Edits to an antibody Fv against XisI

The target was the XisI protein from Bacteroidota, possibly a single domain of it.

Target sequence: METVTEKTSRHQRIIVDYLKERSAIKHANLPDCENMLVADTENHHYQLLTTGWAPDRFIHSITFHLDIAPDGKIWIRANWTDTDIAQKLVERGVAKSDIVLGFYPDYMREESEYAVC

Starting Fv, numbered sequentially along each chain: VH: EVQLVESGGGLVQPGGSLRLSCAASGFDSSNYRIHWVRQAPGKGLEWVASIRIDSGRTSYADSVKGRFTISADTSKNTAYLQMNSLRAEDTAVYYCARFRLDTGNNVPSIKEHYWGQGTLVTVSS VL: DIQMTQSPSSLSASVGDRVTITCRASQSVNYNLLAWYQQKPGKAPKLLIYSASRLQSGVPSRFSGSRSGTDFTLTISSLQPEDFATYYCQQHGEGPRWTFGQGTKVELK

The two are predicted to dock like this:
């Protein structure tokens, strides 16, 4: 049976690998912007940022924010893309019971196949 | 293929009891909510109750609170509606339904709606 | 609880007519979570519109939905023979609780 420590390490690898792959995608309409993976592997905070100059303004925004909770569950705190990151995590071997849609209130999480908490 | 199948409808006298079942198949897990919706003959749709299958957390319409109890068996992916103290106005087709929250971004959206075919409950002397 | 007042309760129309059905919510519907359903006798409701204005896959483009404040509208731009049915709005912005409009029966004139 997988321990919480083993689960946390596996989830960390999946998150970091996915966000690295995502960071390599160039934005055709934002040629002066970069994508950056910011990972706090000690406290388990993982972000993908987009930053740089668009034609009419400076961009500095978090496009994904994922945490790993002490129980090993992945909390998705933000997703400002059209990508279903929860489904991507499932495709990479994360159980649905280990994913929480943290950007929804708990009464809306009840309408998903993911964990409420 | 996702399916919801209701069963347990029938004829019952006023004051009687009946237990409905909603069997779900084609879902990968028990992490979802099942709703009961009823429709009296010639009338509109009325939400009755709901349960989150994995946690057993429930919610009830005021019209049935205290008389109906919703429960679940996660090992069978089945929700139950225990109906007690039945009245003529409880006569209806009872549907179970499940919605699937779209997980694509920070704004809730629910485009997948699954309905059973319904089971008839008749409360009559 | 959010109450949904749907009008009209019934209407008669001919094939090709433009049909408009409205629902008014007693308060704001969270997250634009309002659905429109079509129901034919003996059948479960069929989803037409989700999120107030989003057309469900497989539903003809003659169906459309819109929102203005607490008022929601379903429009059938050119009624077809298969569209004679009863239509319901439904809010689900209260999480585990749902509220339906009273229904609108669309009948052949």
């Amino acid at each position: 049976m997988e321990t919480v420590t083993e689960k946390t390490s596996r989830h960390q690898r999946i998150i970091v690998d996915y966000l690295k792959e995502r960071s390599a995608i160039k934005h055709a309409n934002l040629p002066d912007c970069e994508n950056m993976l910011v990972a706090d592997t000690e406290n388990h905070h993982y972000q993908l940022l987009t930053t740089g100059w668009a034609p009419d303004r400076f961009i500095h925004s978090i496009t994904f924010h994922l945490d790993i909770a002490p129980d090993g569950k992945i909390w998705i705190r933000a997703n400002w893309t059209d990508t279903d990151i929860a489904q991507k995590l499932v495709e990479r071997g994360v159980a649905k019971s280990d994913i929480v849609l943290g950007f929804y209130p708990d009464y809306m999480r009840e309408e998903s196949e993911y964990a409420v908490c | 293929e996702v399916q919801l199948v209701e069963s347990g409808g029938g004829l019952v006298q006023p004051g009687g009891s009946l237990r409905l079942s909603c069997a779900a198949s084609g879902f990968d897990s028990s992490n979802y909510r099942i709703h009961w919706v009823r429709q009296a003959p010639g009338k509109g749709l009325e939400w009755v109750a709901s349960i989150r299958i994995d946690s057993g957390r429930t919610s009830y319409a005021d019209s049935v609170k205290g008389r109906f109890t919703i429960s679940a068996d996660t090992s069978k992916n089945t929700a139950y509606l225990q109906m007690n103290s039945l009245r003529a106005e409880d006569t209806a087709v009872y549907y179970c339904a499940r919605f699937r929250l779209d997980t694509g971004n920070n704004v809730p959206s629910i485009k997948e709606h699954y309905w059973g075919q319904g089971t008839l409950v008749t409360v009559s002397s | 609880d959010i109450q949904m007042t749907q009008s009209p309760s019934s209407l008669s129309a001919s094939v090709g007519d433009r049909v408009t059905i409205t629902c008014r919510a007693s308060q704001s519907v969270n997250y634009n979570l309002l659905a429109w359903y079509q129901q034919k006798p003996g059948k479960a409701p069929k989803l037409l519109i989700y999120s107030a204005s989003r057309l469900q896959s497989g539903v003809p483009s003659r169906f459309s939905g819109s929102r203005s404040g607490t008022d929601f509208t379903l429009t059938i731009s050119s009624l077809q023979p298969e569209d004679f049915a009863t239509y319901y709005c439904q809010q689900h912005g209260e999480g585990p609780r749902w509220t339906f409009g009273q229904g609108t029966k669309v009948e052949l004139k």

All structures and effects on binding here were computed from predicted models of the complex, and none was measured.

The first mutant carried VH N31->L, in CDR-H1, and its predicted outcome for engagement of the target was an improvement. The asparagine had lain against target E113 and hydrogen-bonded to its backbone. Leucine gave up that bond but spread across target K96, S97, E113 and Y114, and VH N106 picked up contact with target A78. Even charged residues have nonpolar stretches of side chain, and covering these together with a tyrosine ring was probably worth more than the lost bond. This mutant replaced the starting design as the reference.

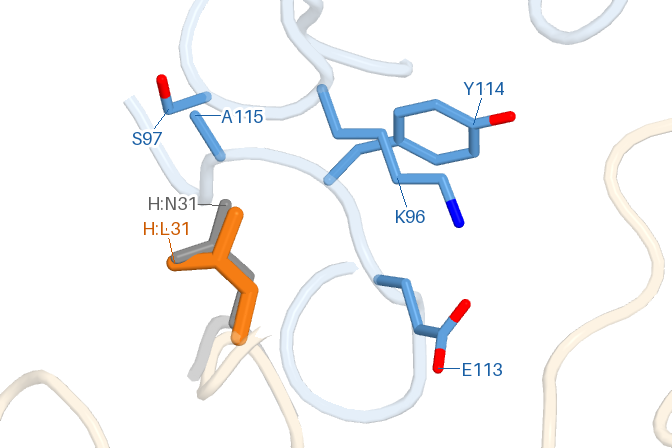
VH N31->L beside target K96, S97, E113 and Y114, with the old side chain in gray, the new one in orange and target residues in blue. Here and below, any dashes link polar atoms that lie close in one sampled model; the text follows the consensus of the predictions, so the two can differ.

VL Y31->F, in CDR-L1, rendered the binder neither more nor less potent at binding the target in the model. Tyrosine had rested on target P105, and phenylalanine, lacking the hydroxyl, also reached target Y107 and M108. VL N30 gained a hydrogen bond to target Y107, but VH R33 lost its packing on target E111 and VH H35 its hydrogen bond to that residue. Gains and losses may have cancelled. The reference kept its tyrosine.

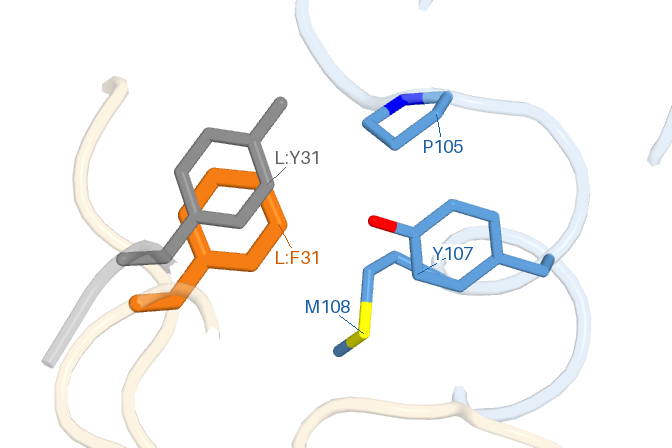
VL Y31->F with target P105, Y107 and M108.

What VH N105->F did, basically, was leave predicted binding as it was. In CDR-H3, the asparagine had only grazed target N79, T81 and F103. The phenylalanine made a backbone hydrogen bond to target Y104, but its ring found nothing to settle against. Next door, VH N106 lost its contact with target A78 and its backbone pairing with target N79. The added hydrophobic bulk brought no evident benefit and was not kept.

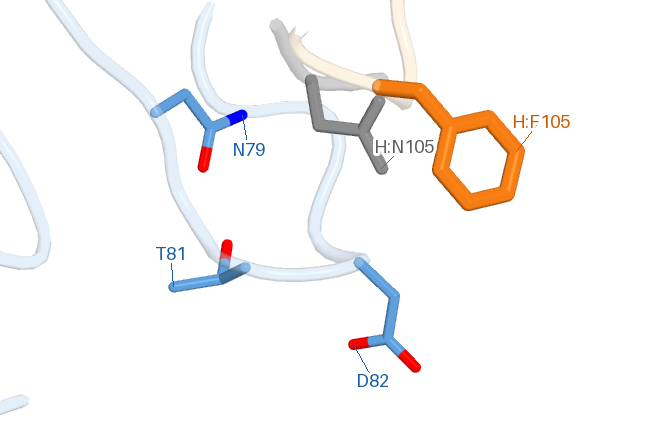
VH N105->F near target N79, T81 and D82.

Quick pass on VH S109->Y, also in CDR-H3: it seemed to hurt predicted binding. Serine and tyrosine alike made only glancing contact with target Y104, so the larger side chain added no useful surface. VH R33 gained a salt bridge to target E111, which left the loss unexplained by the contacts. Serine stayed.

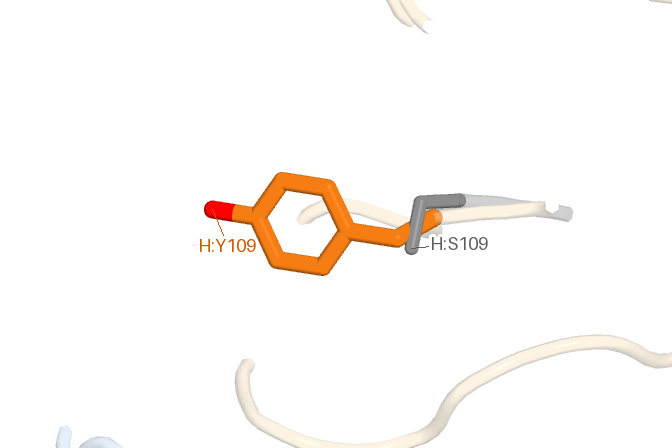
VH S109->Y, with no target residue near enough to be drawn.

The computed outcome of VH L31->Y for engagement of the target was a loss. Tyrosine held on to target S97 and E113 but let go of K96 and Y114, while VH R52 gained a hydrogen bond to the backbone of target R109. Asparagine had also covered less of this patch than leucine did. The site therefore seemed to suit a branched aliphatic side chain better than a polar amide or a large flat ring, and the reference retained leucine.

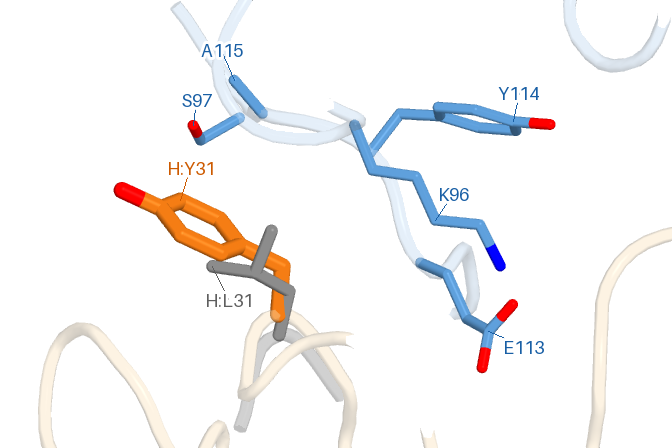
VH L31->Y with target K96, S97, E113 and Y114.

VH G104->T, in CDR-H3, rendered the binder far more potent at binding the target, as predicted. Glycine, with no side chain, had merely skimmed the target around N79, T81, D82 and T83. Threonine sat against target D82 and T83, and its neighbors engaged as well. VH N105 paired its backbone with that of target N79 and hydrogen-bonded to target D82, and VH L101 reached target L101. An unfavorable approach between VH D28 and target E113, both acidic, also disappeared.

Threonine is small and polar enough for an acidic, hydroxyl-bearing surface, and its branching restricts a backbone that glycine leaves flexible. It plausibly both filled a gap and steadied the loop. The mutant, carrying VH N31->L + G104->T, became the reference.

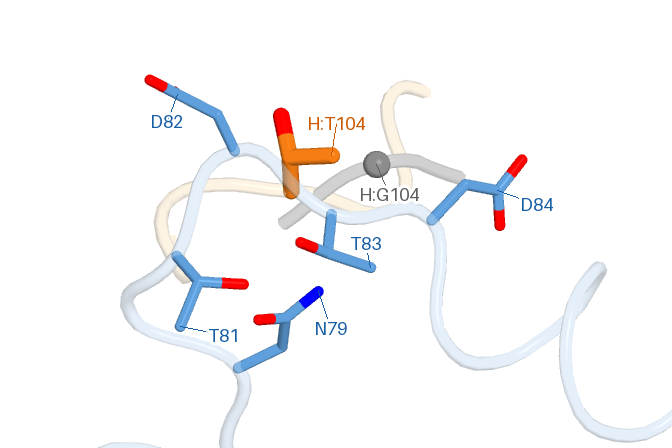
VH G104->T among target N79, T81, D82, T83 and D84.

What VH N106->S did, in short, was reduce predicted binding. This CDR-H3 asparagine had nestled against target A78, N79, W80 and F103 and hydrogen-bonded to the N79 backbone. Serine preserved the hydrogen bonding and the contact with target W80 and F103, but no longer packed against A78 or N79. VH N105 also lost its bonds to target N79 and D82. New contacts from VH T104 to target D84 and from VH V107 to target W80 apparently did not compensate. The longer asparagine may have helped seat this whole stretch of loop, and it was kept.

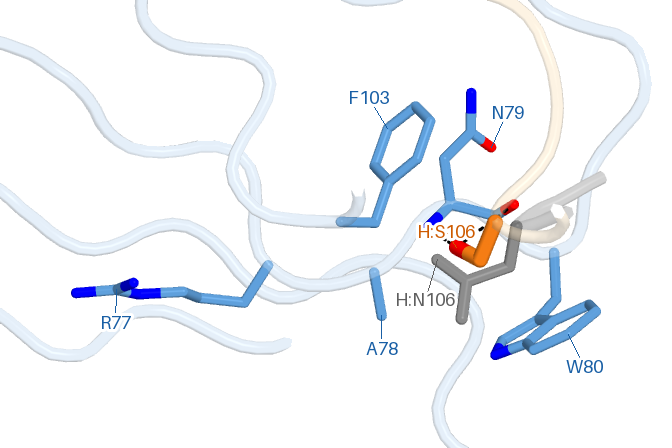
VH N106->S with target A78, N79, W80 and F103.

A quick pass on VL H92->F, in CDR-L3, suggested a large drop in predicted binding. Neither side chain was in stable contact with the target, and the changes appeared on the other chain. VH L31 came away from target K96, S97 and Y114, although VH Y32 gained contact with target E113 and VH R33 a salt bridge to target E111. Replacing a polar ring with a larger nonpolar one may have shifted how the loops or the two domains sat together. The edit was dropped.

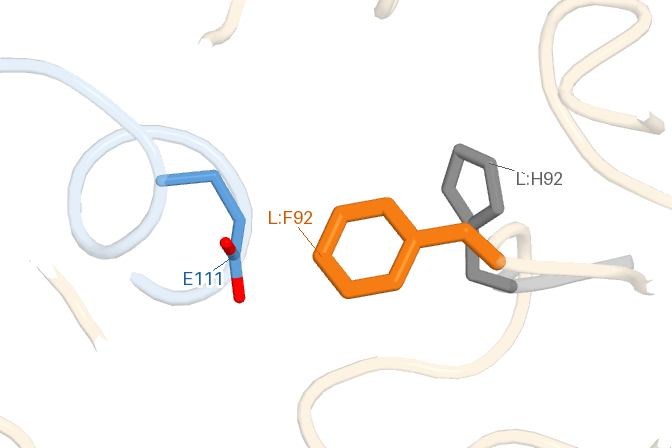
VL H92->F with target E111.

The modelled outcome of VH H113->V, toward the end of CDR-H3, was an improvement in engagement of the target. Neither histidine nor valine held a lasting contact with the target. Elsewhere there were only losses: VH L101 left target L101, and VH P108 and I110 left target M108. The contacts did not account for the gain, though an effect on the base of the loop was conceivable. The new reference was VH N31->L + G104->T + H113->V.

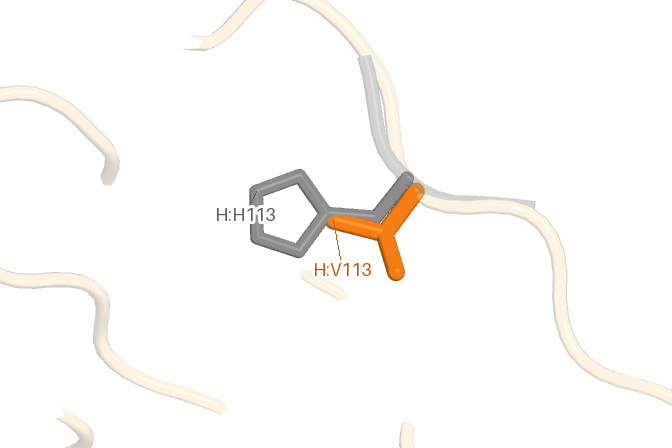
VH H113->V, which had no target residue close enough to show.

VH N106->V was predicted to render the binder less potent at binding the target. Valine touched only target F103, giving up A78, N79 and W80 and the hydrogen bonds to N79. Farther off, VH R33 lost its packing on target E110 and E111, and VH H35 its bond to E111. VH R33 did gain a salt bridge to target E111, and VH T103 met target Y104 and S112. With serine and valine both falling short, the site seemed to need the reach and polar amide of asparagine, despite its aromatic neighbors. The reference was unchanged.

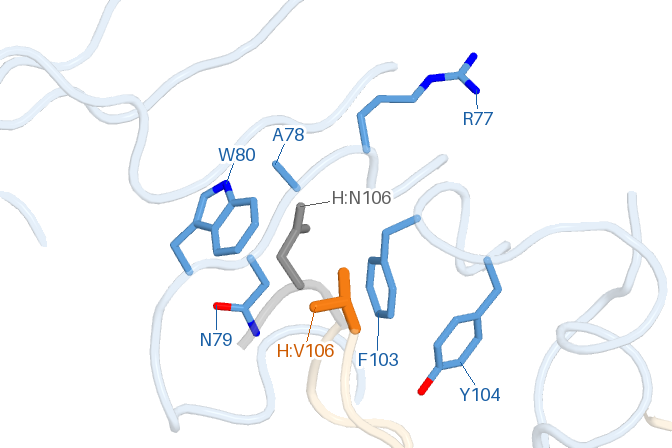
VH N106->V beside target A78, N79, W80 and F103.

What VH L101->T did, basically, was weaken computed binding. The CDR-H3 leucine had spanned target Y104, M108, E111 and S112. Threonine, shorter and more polar, kept the others but lost target M108. Leucine against methionine is a good nonpolar match, and its removal was the likely cost. Leucine stayed.

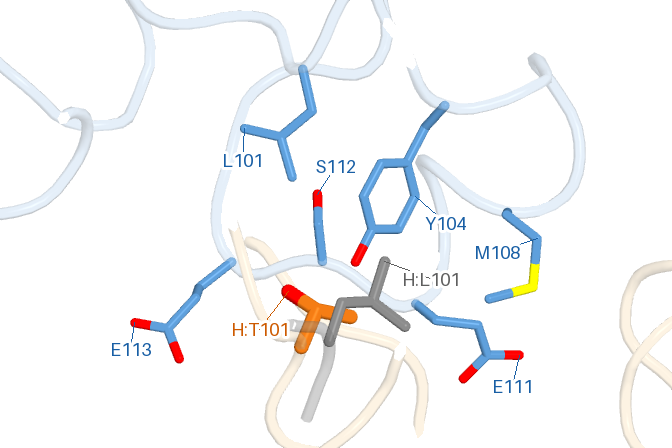
VH L101->T with target Y104, M108, E111 and S112.

Quick pass on VL G93->D, in CDR-L3: it looked binding-neutral in the model. Glycine had hydrogen-bonded to target Y107 through its backbone, and aspartate bonded to the same residue through its side chain. One bond appeared simply to stand in for another, and the edit was not carried forward.

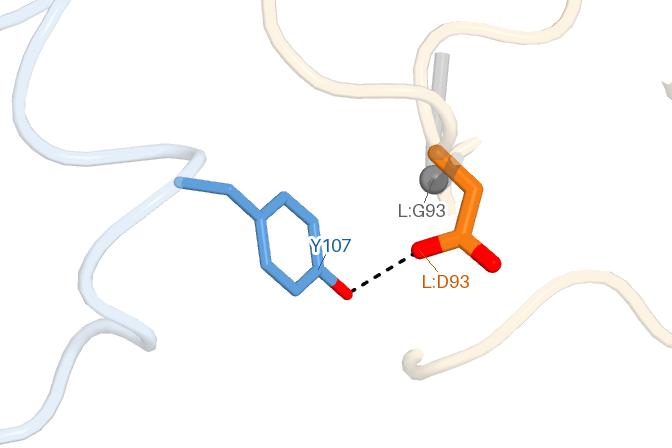
VL G93->D next to target Y107.

The predicted outcome of VH R52->N, in CDR-H2, was a large loss in engagement of the target. Arginine had lain along target E110 and hydrogen-bonded to the backbone of target E110, S112 and Y114. Asparagine only brushed E110. VH L31 also lost target K96, S97 and E113, while VH L101 regained target L101. Arginine's long, positively charged side chain can donate hydrogen bonds to several backbone carbonyls at once, which a short amide could hardly reproduce. It probably anchored this acidic segment for CDR-H1 as well, and it was retained.

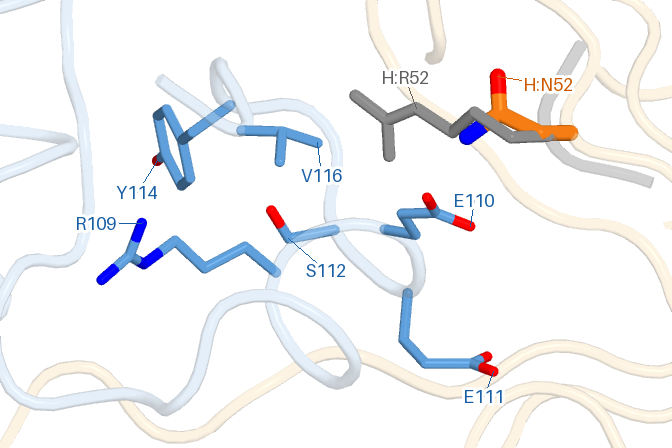
VH R52->N with target E110, S112 and Y114.

VH D102->E, in CDR-H3, rendered the binder less potent at binding the target in the prediction. Both residues made the same backbone hydrogen bond to target Y104, so the contacts offered no explanation. The charge was unchanged, which pointed to the extra length of glutamate, perhaps through an effect on loop shape. Aspartate remained.

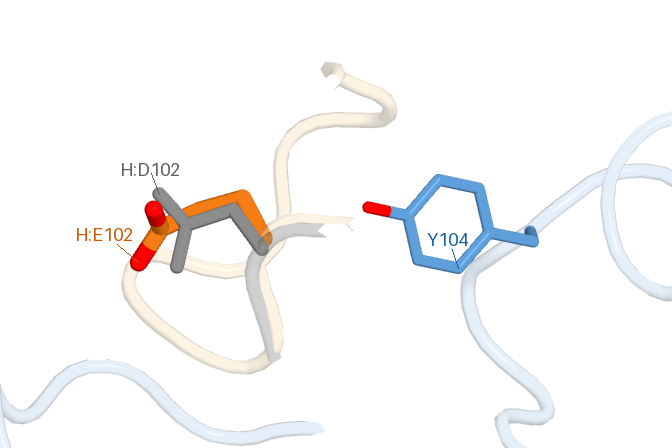
VH D102->E near target Y104.

What VH P108->K did, in effect, was leave modelled binding where it stood. The CDR-H3 proline had rested on target Y104 and P105. Lysine kept Y104, exchanged P105 for F103 and added a hydrogen bond to the F103 backbone. The new bond may have been offset by the loss of proline's rigidity. The reference kept proline.

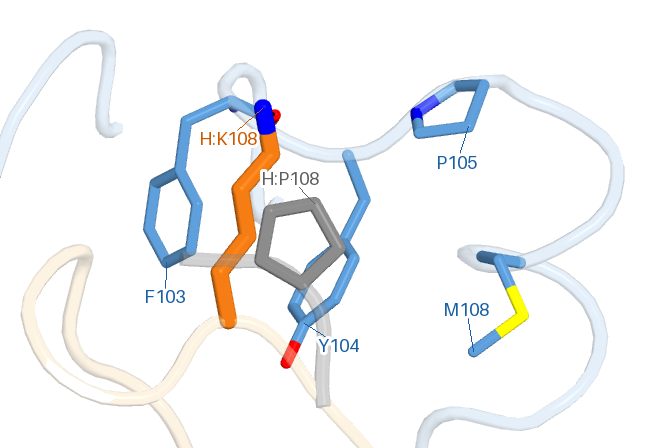
VH P108->K with target F103, Y104 and P105.

On a quick pass, VH D102->I seemed to hurt predicted binding. The backbone hydrogen bond to target Y104 again survived, and VH T104 gained contact with target D84, so nothing at the interface explained the drop. Both a longer acid and a branched hydrophobe had now fared worse than aspartate. Its short polar side chain may have supported the turn of the loop, and it stayed in place.

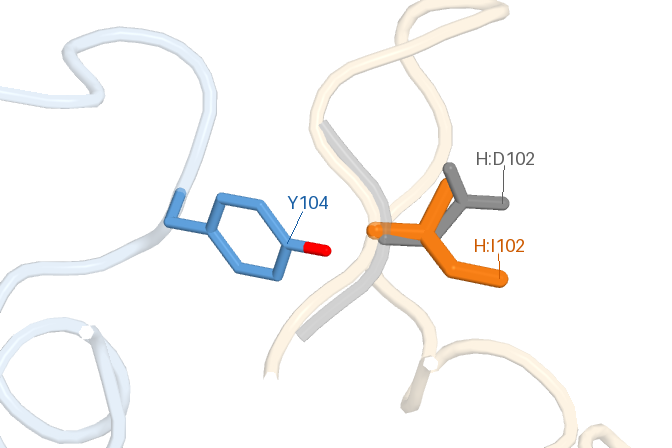
VH D102->I beside target Y104.

The outcome of VH R33->P, in CDR-H1, was a computed loss in engagement of the target. Arginine had lain against target E110 and E111 and formed a salt bridge with E110. Proline touched only E111, and VH H35 and F99 both lost their packing on that glutamate. Removing a positive charge from this acidic patch was the likely cause, though proline's constraint on the backbone may have contributed. The edit was not kept.

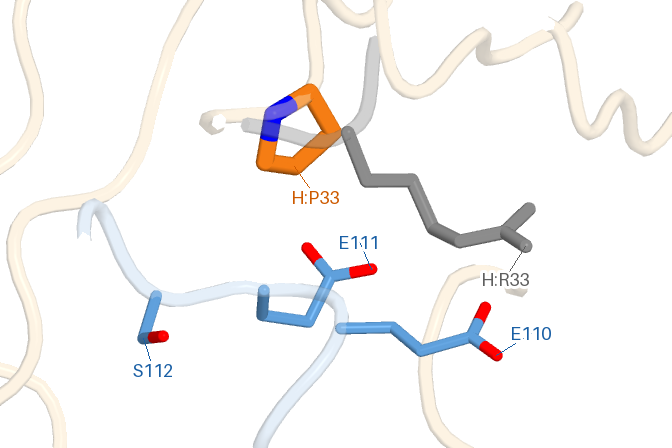
VH R33->P with target E110, E111 and S112.

The best design overall was VH N31->L + G104->T + H113->V, with VL unchanged. It was predicted to bind far better than the starting Fv, and its interface was modelled with confidence.

Final Fv: VH: EVQLVESGGGLVQPGGSLRLSCAASGFDSSLYRIHWVRQAPGKGLEWVASIRIDSGRTSYADSVKGRFTISADTSKNTAYLQMNSLRAEDTAVYYCARFRLDTTNNVPSIKEVYWGQGTLVTVSS VL: DIQMTQSPSSLSASVGDRVTITCRASQSVNYNLLAWYQQKPGKAPKLLIYSASRLQSGVPSRFSGSRSGTDFTLTISSLQPEDFATYYCQQHGEGPRWTFGQGTKVELK

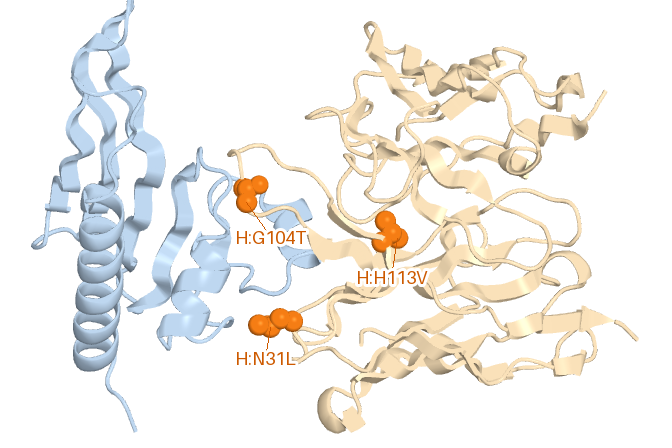
The whole final complex, with the target in pale blue, the binder in pale orange and the side chains that differ from the start as orange spheres.

The predictions favored a binder that met the acidic target segment from E110 to Y114 with long basic side chains: VH R52 for its backbone, and VH R33 for the charge on E110. VH R57 and H35 also bonded to this segment, but were never varied. Nonpolar coverage came best from leucine, at VH 31 over target K96, S97, E113 and Y114, and at VH 101 against target Y104 and M108. Along the target stretch from A78 to T83, the models preferred compact polar residues, with threonine at VH 104 and asparagine at VH 106. Away from direct side-chain contact, they favored VH D102, VH V113 and VL H92, for reasons that remained uncertain.

The changes to avoid, by these predictions, were removing the arginines at VH 33 or 52, shortening VH L101, replacing VH D102 or N106, and placing tyrosine at VH 31 or 109 or phenylalanine at VL 92. VL 31, VL 93, VH 105 and VH 108 each tolerated the substitution tried, without any predicted gain.